Questions and answers on a minibinder for a Rap1a immunity protein domain-containing protein

The target is a Rap1a immunity protein domain-containing protein from Pseudomonadota.
Target sequence: MRMLSFGPGLALALLTFGAACQAMSIRELRTLEANEKDGKLYANYYLVGVVEGLREAGDMAQRAGQKPPFCINGRRLEPAMARSLYQTELTRNADSYEADMPVQLVISAALRNSYRCAP
Starting minibinder, the first parent: DSDADVALIVAKFEEDGETKYFILVSIETKDGKRLQMDDVLKSIEEAKKYAEEVKKKAKEVLSEKDYKKFVKQLNKKLKKVEQ
No binding has been measured for anything below; every structure and every effect is a computed prediction.

Problem: Three substitutions fall on the binder's third strand. Gln36 hydrogen-bonds to the backbone of target Ser114 and Arg116, Asp38 forms a salt bridge with Arg75 and a hydrogen bond with Tyr115, and Val40 rests on Met81. Assuming the Q36Y + D38Y + V40E mutant were built, would it beat the parent at binding the target?
Solution: Probably not; it is predicted to fall far short. The model finds no pose it can trust, so no new contacts can be read. Losing the negative charge that faces Arg75 is a likely contributor.

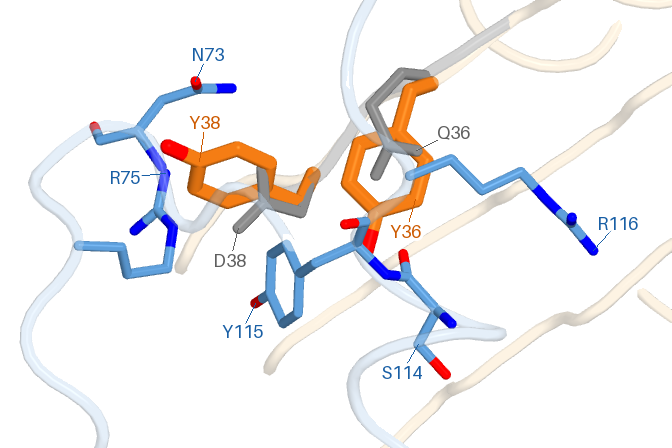
Close-up of Q36Y and D38Y laid onto the parent's pose, with old side chains gray, new ones orange and target residues, including Arg75, Ser114, Tyr115 and Arg116, blue. In every panel, a dashed line is a polar contact in that particular model; the description keeps to bonds found in a majority of the models.

Problem: On the first strand, the parent's Asp5 forms salt bridges with target Arg92 and Arg116, while Phe13 lies against Glu78, Ala80 and Met81. If the D5N + F13K mutant were made, would it lose grip on the target?
Solution: Yes, its grip is expected to loosen greatly, and the parent stands. The predicted complex is too uncertain to show where Asn5 and Lys13 go. Asn is neutral, so it cannot replace Asp5's salt bridges, which may explain part of the loss.

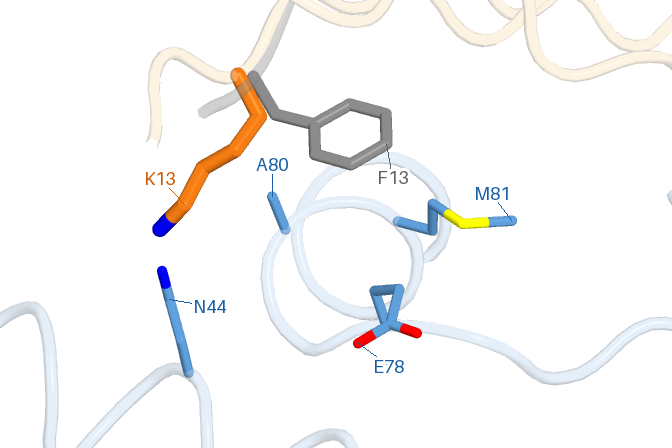
Close-up of F13K laid onto the parent's pose, with target Glu78, Ala80 and Met81.

Problem: Glu15, on strand 1, sits against target Glu78, a residue of the same charge. Ser26, on strand 2, touches Ser114 and hydrogen-bonds to Arg116. Is E15I + S26D deleterious to binding of the target?
Solution: Yes, strongly deleterious by prediction, so neither substitution is kept. No reliable pose emerges. The parent's contacts do not explain this: one substitution removes a like-charge pairing, and the other puts an acid near an arginine.

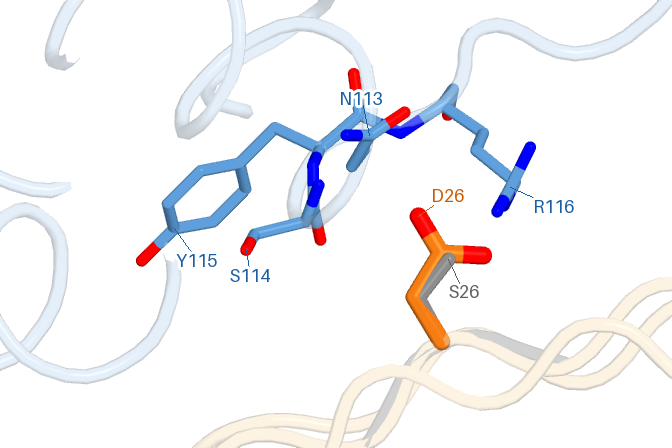
Close-up of S26D laid onto the parent's pose, with target Asn113, Ser114, Tyr115 and Arg116.

Problem: Asp38 is back in question, with its salt bridge to target Arg75 and hydrogen bond to Tyr115. Its strand 3 neighbor Leu41 has no lasting contact with the target. Would D38A + L41F be considered an affinity-maturing change?
Solution: No, it is predicted to erode affinity badly, and the parent is unchanged. The binding mode is left unresolved. Ala38 has neither charge nor polar group to offer Arg75 and Tyr115, a plausible cause, though L41F was changed alongside it.

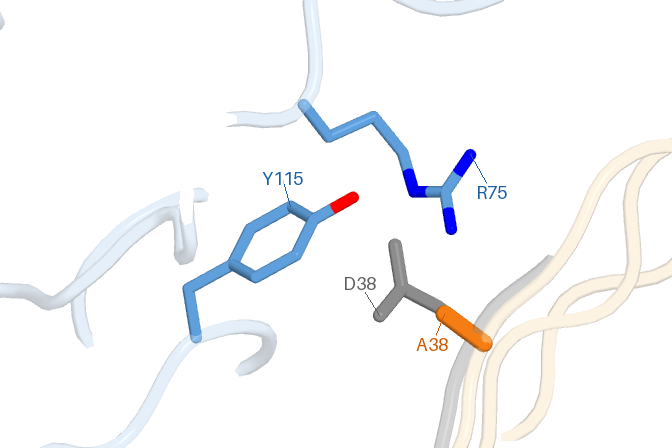
Close-up of D38A laid onto the parent's pose, with target Arg75 and Tyr115.

Problem: Three strand 1 residues change together: Asp5, paired with target Arg92 and Arg116; Phe13, against Glu78, Ala80 and Met81; and Glu15, beside Glu78. Does D5N + F13L + E15A impair binding of this binder to the target?
Solution: Yes, binding is predicted to be badly impaired, and the parent holds its place. Again there is no dependable pose. The lost charge at position 5 probably matters, but the three effects cannot be separated.

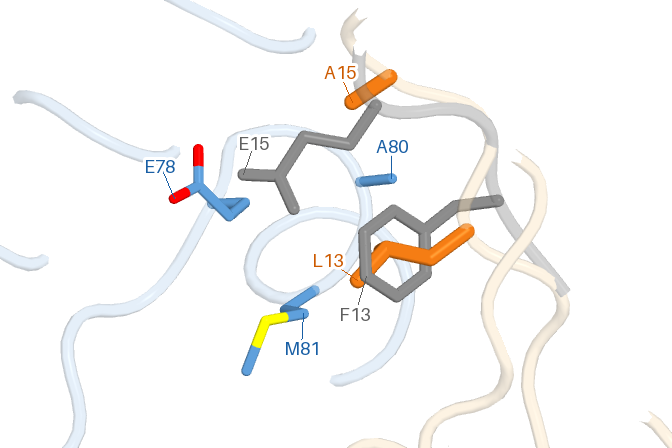
Close-up of F13L and E15A laid onto the parent's pose, with target Glu78, Ala80 and Met81.

Problem: On strand 2, the parent's Phe22 rests on target Met81, and Ser26 touches Ser114 and hydrogen-bonds to Arg116. Assuming the F22L + S26E mutant were built, would it beat the parent at binding the target?
Solution: Probably not; the model puts it far behind, and the parent remains. The interface cannot be placed with confidence. Leu22 is smaller than Phe and not aromatic, which may weaken the contact with Met81; why Glu26 would hurt beside an arginine is unclear.

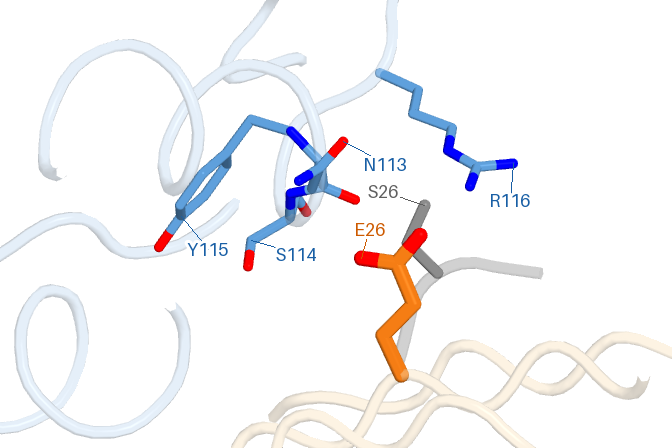
Close-up of S26E, with target Asn113, Ser114, Tyr115 and Arg116.

Problem: Ile9 lies against target Ser84, Leu85 and Thr88, and Phe13 against Glu78, Ala80 and Met81. Both are on strand 1. If the I9Y + F13V mutant were made, would it lose grip on the target?
Solution: Yes, a large loss of grip is predicted, and both substitutions are dropped. The model cannot settle how this mutant would bind. Tyr9 is bulkier and more polar than Ile, while Val13 is smaller than Phe, so either surface may fit less well.

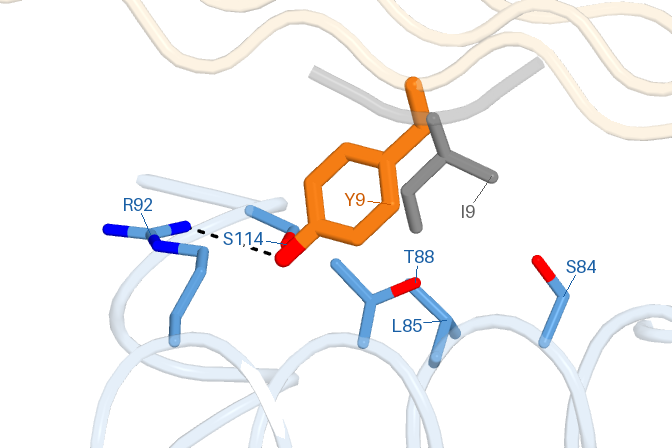
Close-up of I9Y, with target Ser84, Leu85, Thr88, Arg92 and Ser114.

Problem: Phe22, on strand 2, touches only Met81 of the target. Lys80, on the second helix, touches nothing there. Is F22W + K80E deleterious to binding of the target?
Solution: No; it is predicted to be advantageous, and the double mutant becomes the parent. Trp22 reaches Leu77, Met81, Leu85 and Tyr115, while Glu80 still makes no contact. The larger aromatic surface is a likely reason, although the two substitutions were never tested apart.

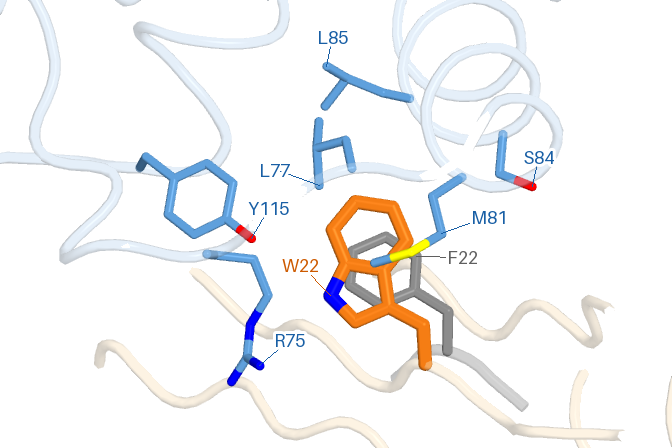
Close-up of F22W, with target Arg75, Leu77, Met81, Ser84, Leu85 and Tyr115.

Problem: In the new parent, Trp22 covers target Leu77, Met81, Leu85 and Tyr115. Also on strand 2, Glu28 forms a salt bridge with Arg116; on strand 3, Arg34 hydrogen-bonds to the backbone of Cys117 and touches Pro119. Would W22I + E28W + R34D be considered an affinity-maturing change?
Solution: No, affinity is predicted to erode severely, and the parent stays. The binder shifts on the target. Ile22 meets only Met81 and Ser84, Trp28 gains contacts from Arg116 to Pro119, and Asp34 has just a glancing contact with Asn73. Asp5 also loses its salt bridge with Arg92, so lost charge pairing probably outweighs what Trp28 gains.

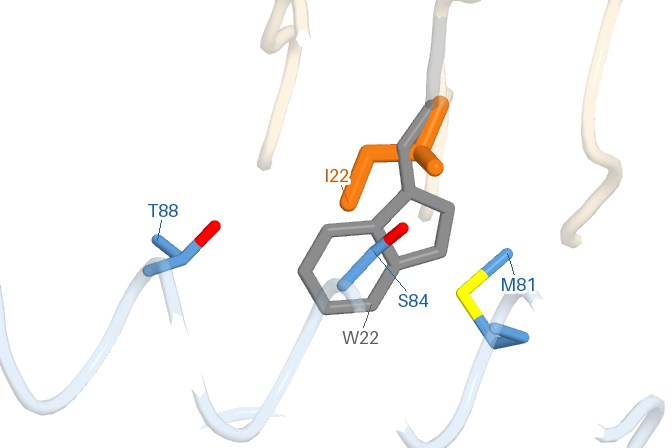
Close-up of W22I with the old binder laid onto the new pose, and target Met81, Ser84 and Thr88.

Problem: Trp22 keeps its broad contacts in the parent, and Asp38 its salt bridge with target Arg75 and hydrogen bond with Tyr115. Does W22F + D38A impair binding of this binder to the target?
Solution: Yes, severely, according to the prediction, and the parent is retained. No pose is trustworthy. This mutant gives up aromatic surface at 22 and negative charge at 38, and both losses may count.

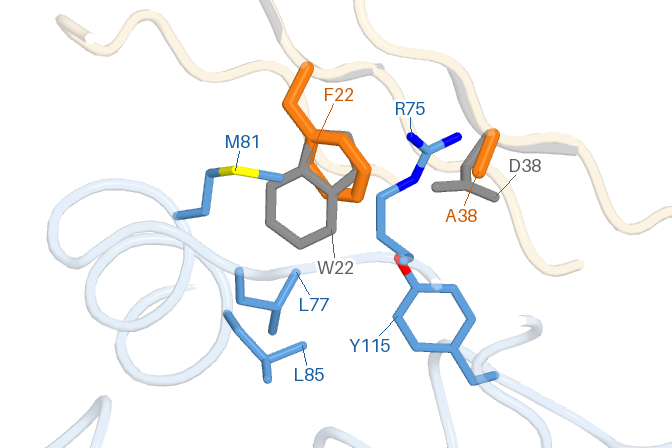
Close-up of W22F and D38A laid onto the parent's pose, with target Arg75, Leu77, Met81, Leu85 and Tyr115.

Problem: On strand 3, Arg34 hydrogen-bonds to the backbone of target Cys117 and touches Pro119, while Val40 only brushes Arg75 and Met81. Assuming the R34G + V40K mutant were built, would it beat the parent at binding the target?
Solution: Probably not; it is predicted to fall plainly short, so the parent carries on. Gly34 has no lasting contact, Lys40 rests on Met81, and Trp22 loses Leu85. Glycine has no side chain to replace Arg34's hydrogen bond, a likely part of the cost.

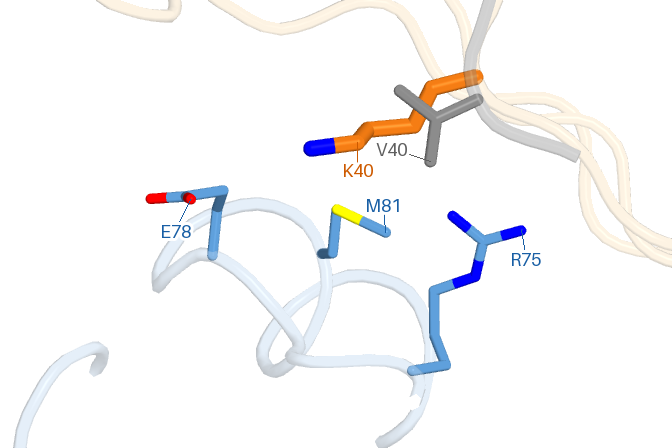
Close-up of V40K, with target Arg75, Glu78 and Met81.

Problem: Ile9, on strand 1, lies against target Leu85 and Thr88. On strand 3, Arg34 hydrogen-bonds to the backbone of Cys117, and Gln36 to that of Ser114 and Arg116. If the I9E + R34L + Q36E mutant were made, would it lose grip on the target?
Solution: Yes, its grip is predicted to loosen, and the parent stands. Glu9 gains hydrogen bonds to Ser84 and Thr88, but Leu34 merely grazes Arg116, and Glu36 touches Arg116 without the old hydrogen bonds. The polar contacts lost on strand 3 probably outweigh those gained on strand 1.

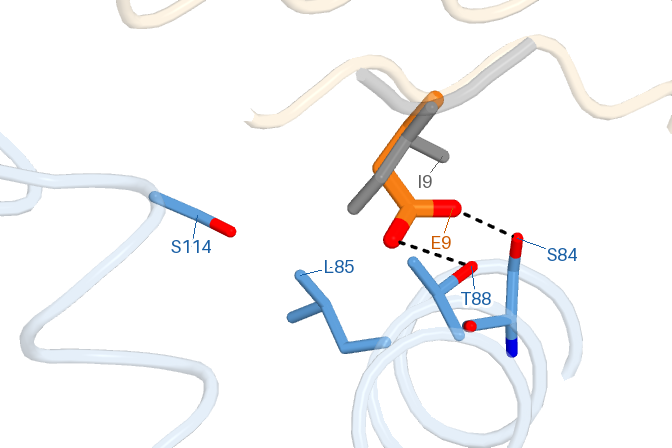
Close-up of I9E, with target Ser84, Leu85, Thr88 and Ser114.

Problem: Ala7, on strand 1, has only slight contact with target Arg92, Asn113 and Ser114. Lys12, farther along the strand, has no lasting contact. Is A7F + K12P deleterious to binding of the target?
Solution: No; it is predicted to be advantageous, and both substitutions enter the parent. Phe7 now touches Leu85, Thr88, Glu89, Arg92, Ala110, Asn113 and Ser114, while Pro12 only skims Ala80. The larger side chain at 7 is the likelier source of the gain, but K12P was not separated from it.

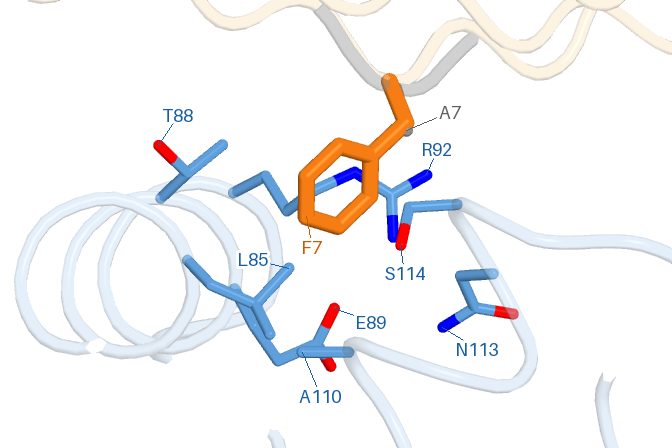
Close-up of A7F, with target Leu85, Thr88, Glu89, Arg92, Ala110, Asn113 and Ser114.

Problem: The parent's Phe7 spans seven target residues. On strand 2, Leu24 touches Ser114 and Tyr115, and Glu28 forms a salt bridge with Arg116. Would F7L + L24I + E28L be considered an affinity-maturing change?
Solution: No, a heavy loss of affinity is predicted, and the parent is untouched. Leu7 keeps only Arg92, Asn113 and Ser114, Ile24 keeps both of its contacts, and Leu28 barely meets Arg116. The smaller side chain at 7 and the missing charge at 28 are probable causes.

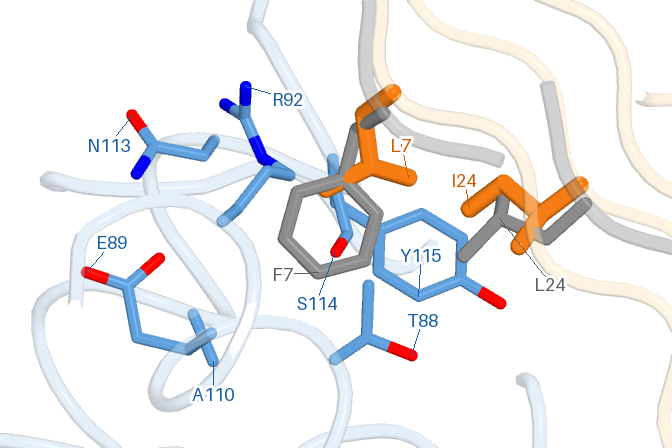
Close-up of F7L and L24I, with target Thr88, Glu89, Arg92, Ala110, Asn113, Ser114 and Tyr115.

Problem: Phe13, on strand 1, lies against target Glu78 and Met81. On strand 3, Asp38 holds Arg75 and Tyr115, and Leu41 touches nothing on the target. Does F13Y + D38E + L41F impair binding of this binder to the target?
Solution: No, it is predicted to improve binding, and the triple mutant becomes the parent. Tyr13 keeps the same neighbors, Glu38 keeps the salt bridge and hydrogen bond while resting on Arg75 as well, and Phe41 remains out of contact. Glu's longer side chain, still negative, may help, but the gain belongs to the trio.

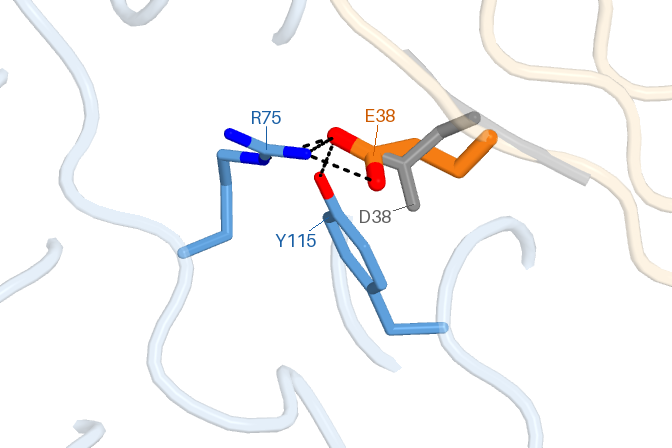
Close-up of D38E, with target Arg75 and Tyr115.

Problem: Phe7 still covers its wide patch of the target, and Ser26, on strand 2, touches Ser114 and hydrogen-bonds to Arg116. Assuming the F7S + S26F mutant were built, would it beat the parent at binding the target?
Solution: Probably not; it is predicted to trail by a wide margin, and the parent is kept. Ser7 retains only a hydrogen bond to Ser114, Phe26 touches Arg116, and Trp22 loses Tyr115. Small, polar Ser7 likely gives up too much nonpolar contact.

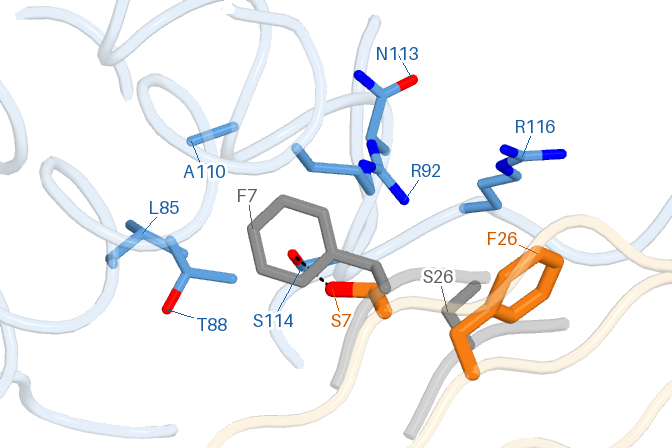
Close-up of F7S and S26F, with target Leu85, Thr88, Arg92, Ala110, Asn113, Ser114 and Arg116.

Problem: Both substitutions are on strand 1, where Leu8 has a slight contact with target Thr88 and Glu15 sits near like-charged Glu78. If the L8Q + E15L mutant were made, would it lose grip on the target?
Solution: No, its predicted grip stays about the same, and the parent is not replaced. Gln8 still just reaches Thr88, and Leu15 rests on Glu78. Removing the like charge might be expected to help, but no net benefit appears.

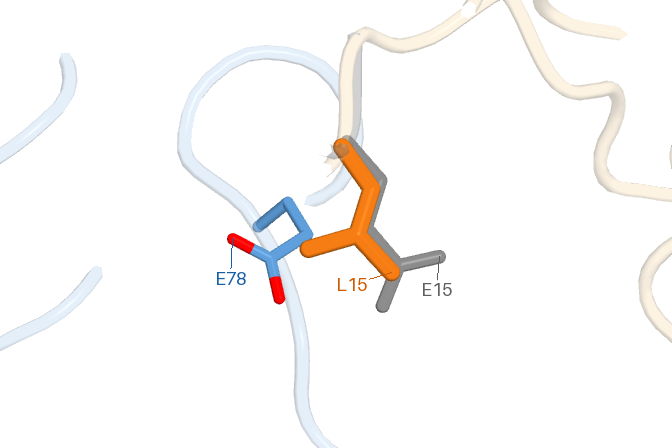
Close-up of E15L, with target Glu78.

Problem: Leu24, on strand 2, touches target Ser114 and Tyr115. On strand 3, Arg34 hydrogen-bonds to the backbone of Cys117, though it lies near like-charged Arg116, and Gln36 hydrogen-bonds to the backbone of Ser114. Is L24E + R34N + Q36W deleterious to binding of the target?
Solution: Yes, the prediction is strongly deleterious, so the parent remains. No believable pose results. Glu24 puts a charge where a nonpolar side chain sat, one possible reason among three changes.

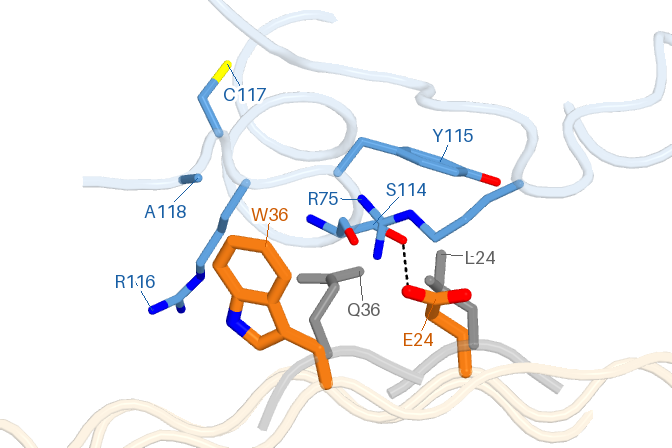
Close-up of L24E and Q36W laid onto the parent's pose, with target Arg75, Ser114, Tyr115, Arg116, Cys117 and Ala118.

Problem: Leu8 and Glu14, both on strand 1, have only faint contacts, with target Thr88 and Glu78 respectively. Would L8Y + E14G be considered an affinity-maturing change?
Solution: No, it is predicted to erode affinity, and the parent holds. Tyr8 and Gly14 touch no more than before. Binder Lys20 even gains a salt bridge with Glu78, and Gln36 a hydrogen bond to the backbone of Arg116, so the contacts do not explain the loss.

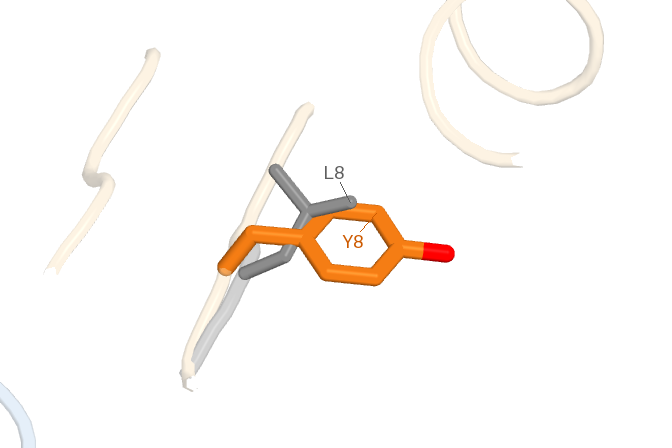
Close-up of L8Y, with no target residue close enough to be drawn.

The best design overall is therefore the F13Y + D38E + L41F mutant, which also carries F22W, K80E, A7F and K12P. It is predicted to bind far better than the starting design.
Final sequence: DSDADVFLIVAPYEEDGETKYWILVSIETKDGKRLQMEDVFKSIEEAKKYAEEVKKKAKEVLSEKDYKKFVKQLNKKLKEVEQ

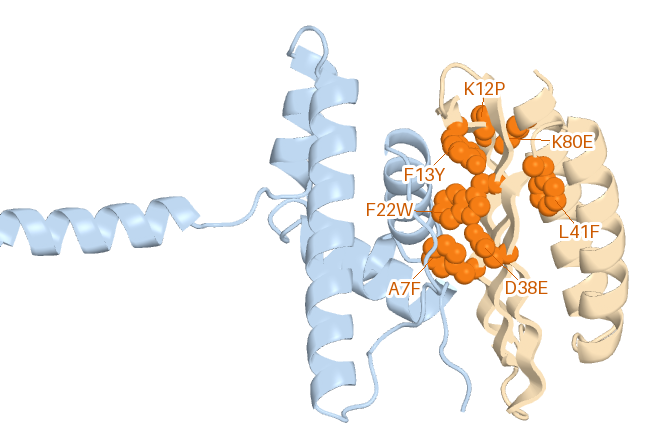
The whole final complex, with the target pale blue, the binder pale orange and the side chains that differ from the start shown as orange spheres.

What does this target want from a binder? The predictions favor negative side chains facing its arginines: Asp5 toward Arg92 and Arg116, Glu28 toward Arg116, and an acid at 38 toward Arg75. Every mutant that lost one of these charges fares far worse, though always with other changes. Asp39 also pairs with Arg75 but was never varied.

They also favor large aromatic side chains at 7 and 22, over the target's helices and nearby loops. An aromatic residue seems to suit 13, and nonpolar residues are the safer choice at 9 and 24. On the edge near Ser114 to Cys117, the predictions favor keeping Ser26, Arg34 and Gln36, whose side chains hydrogen-bond there; no replacement tried at these positions did better.

What to avoid, on this evidence, is shrinking 7 or 22, neutralizing 5, 28 or 38, or assuming that an extra acid near Arg116 will help, since neither S26D nor S26E came out ahead. Positions 8 and 15 offer no clear gain. Because substitutions were always made together, these are leanings, not separate proofs.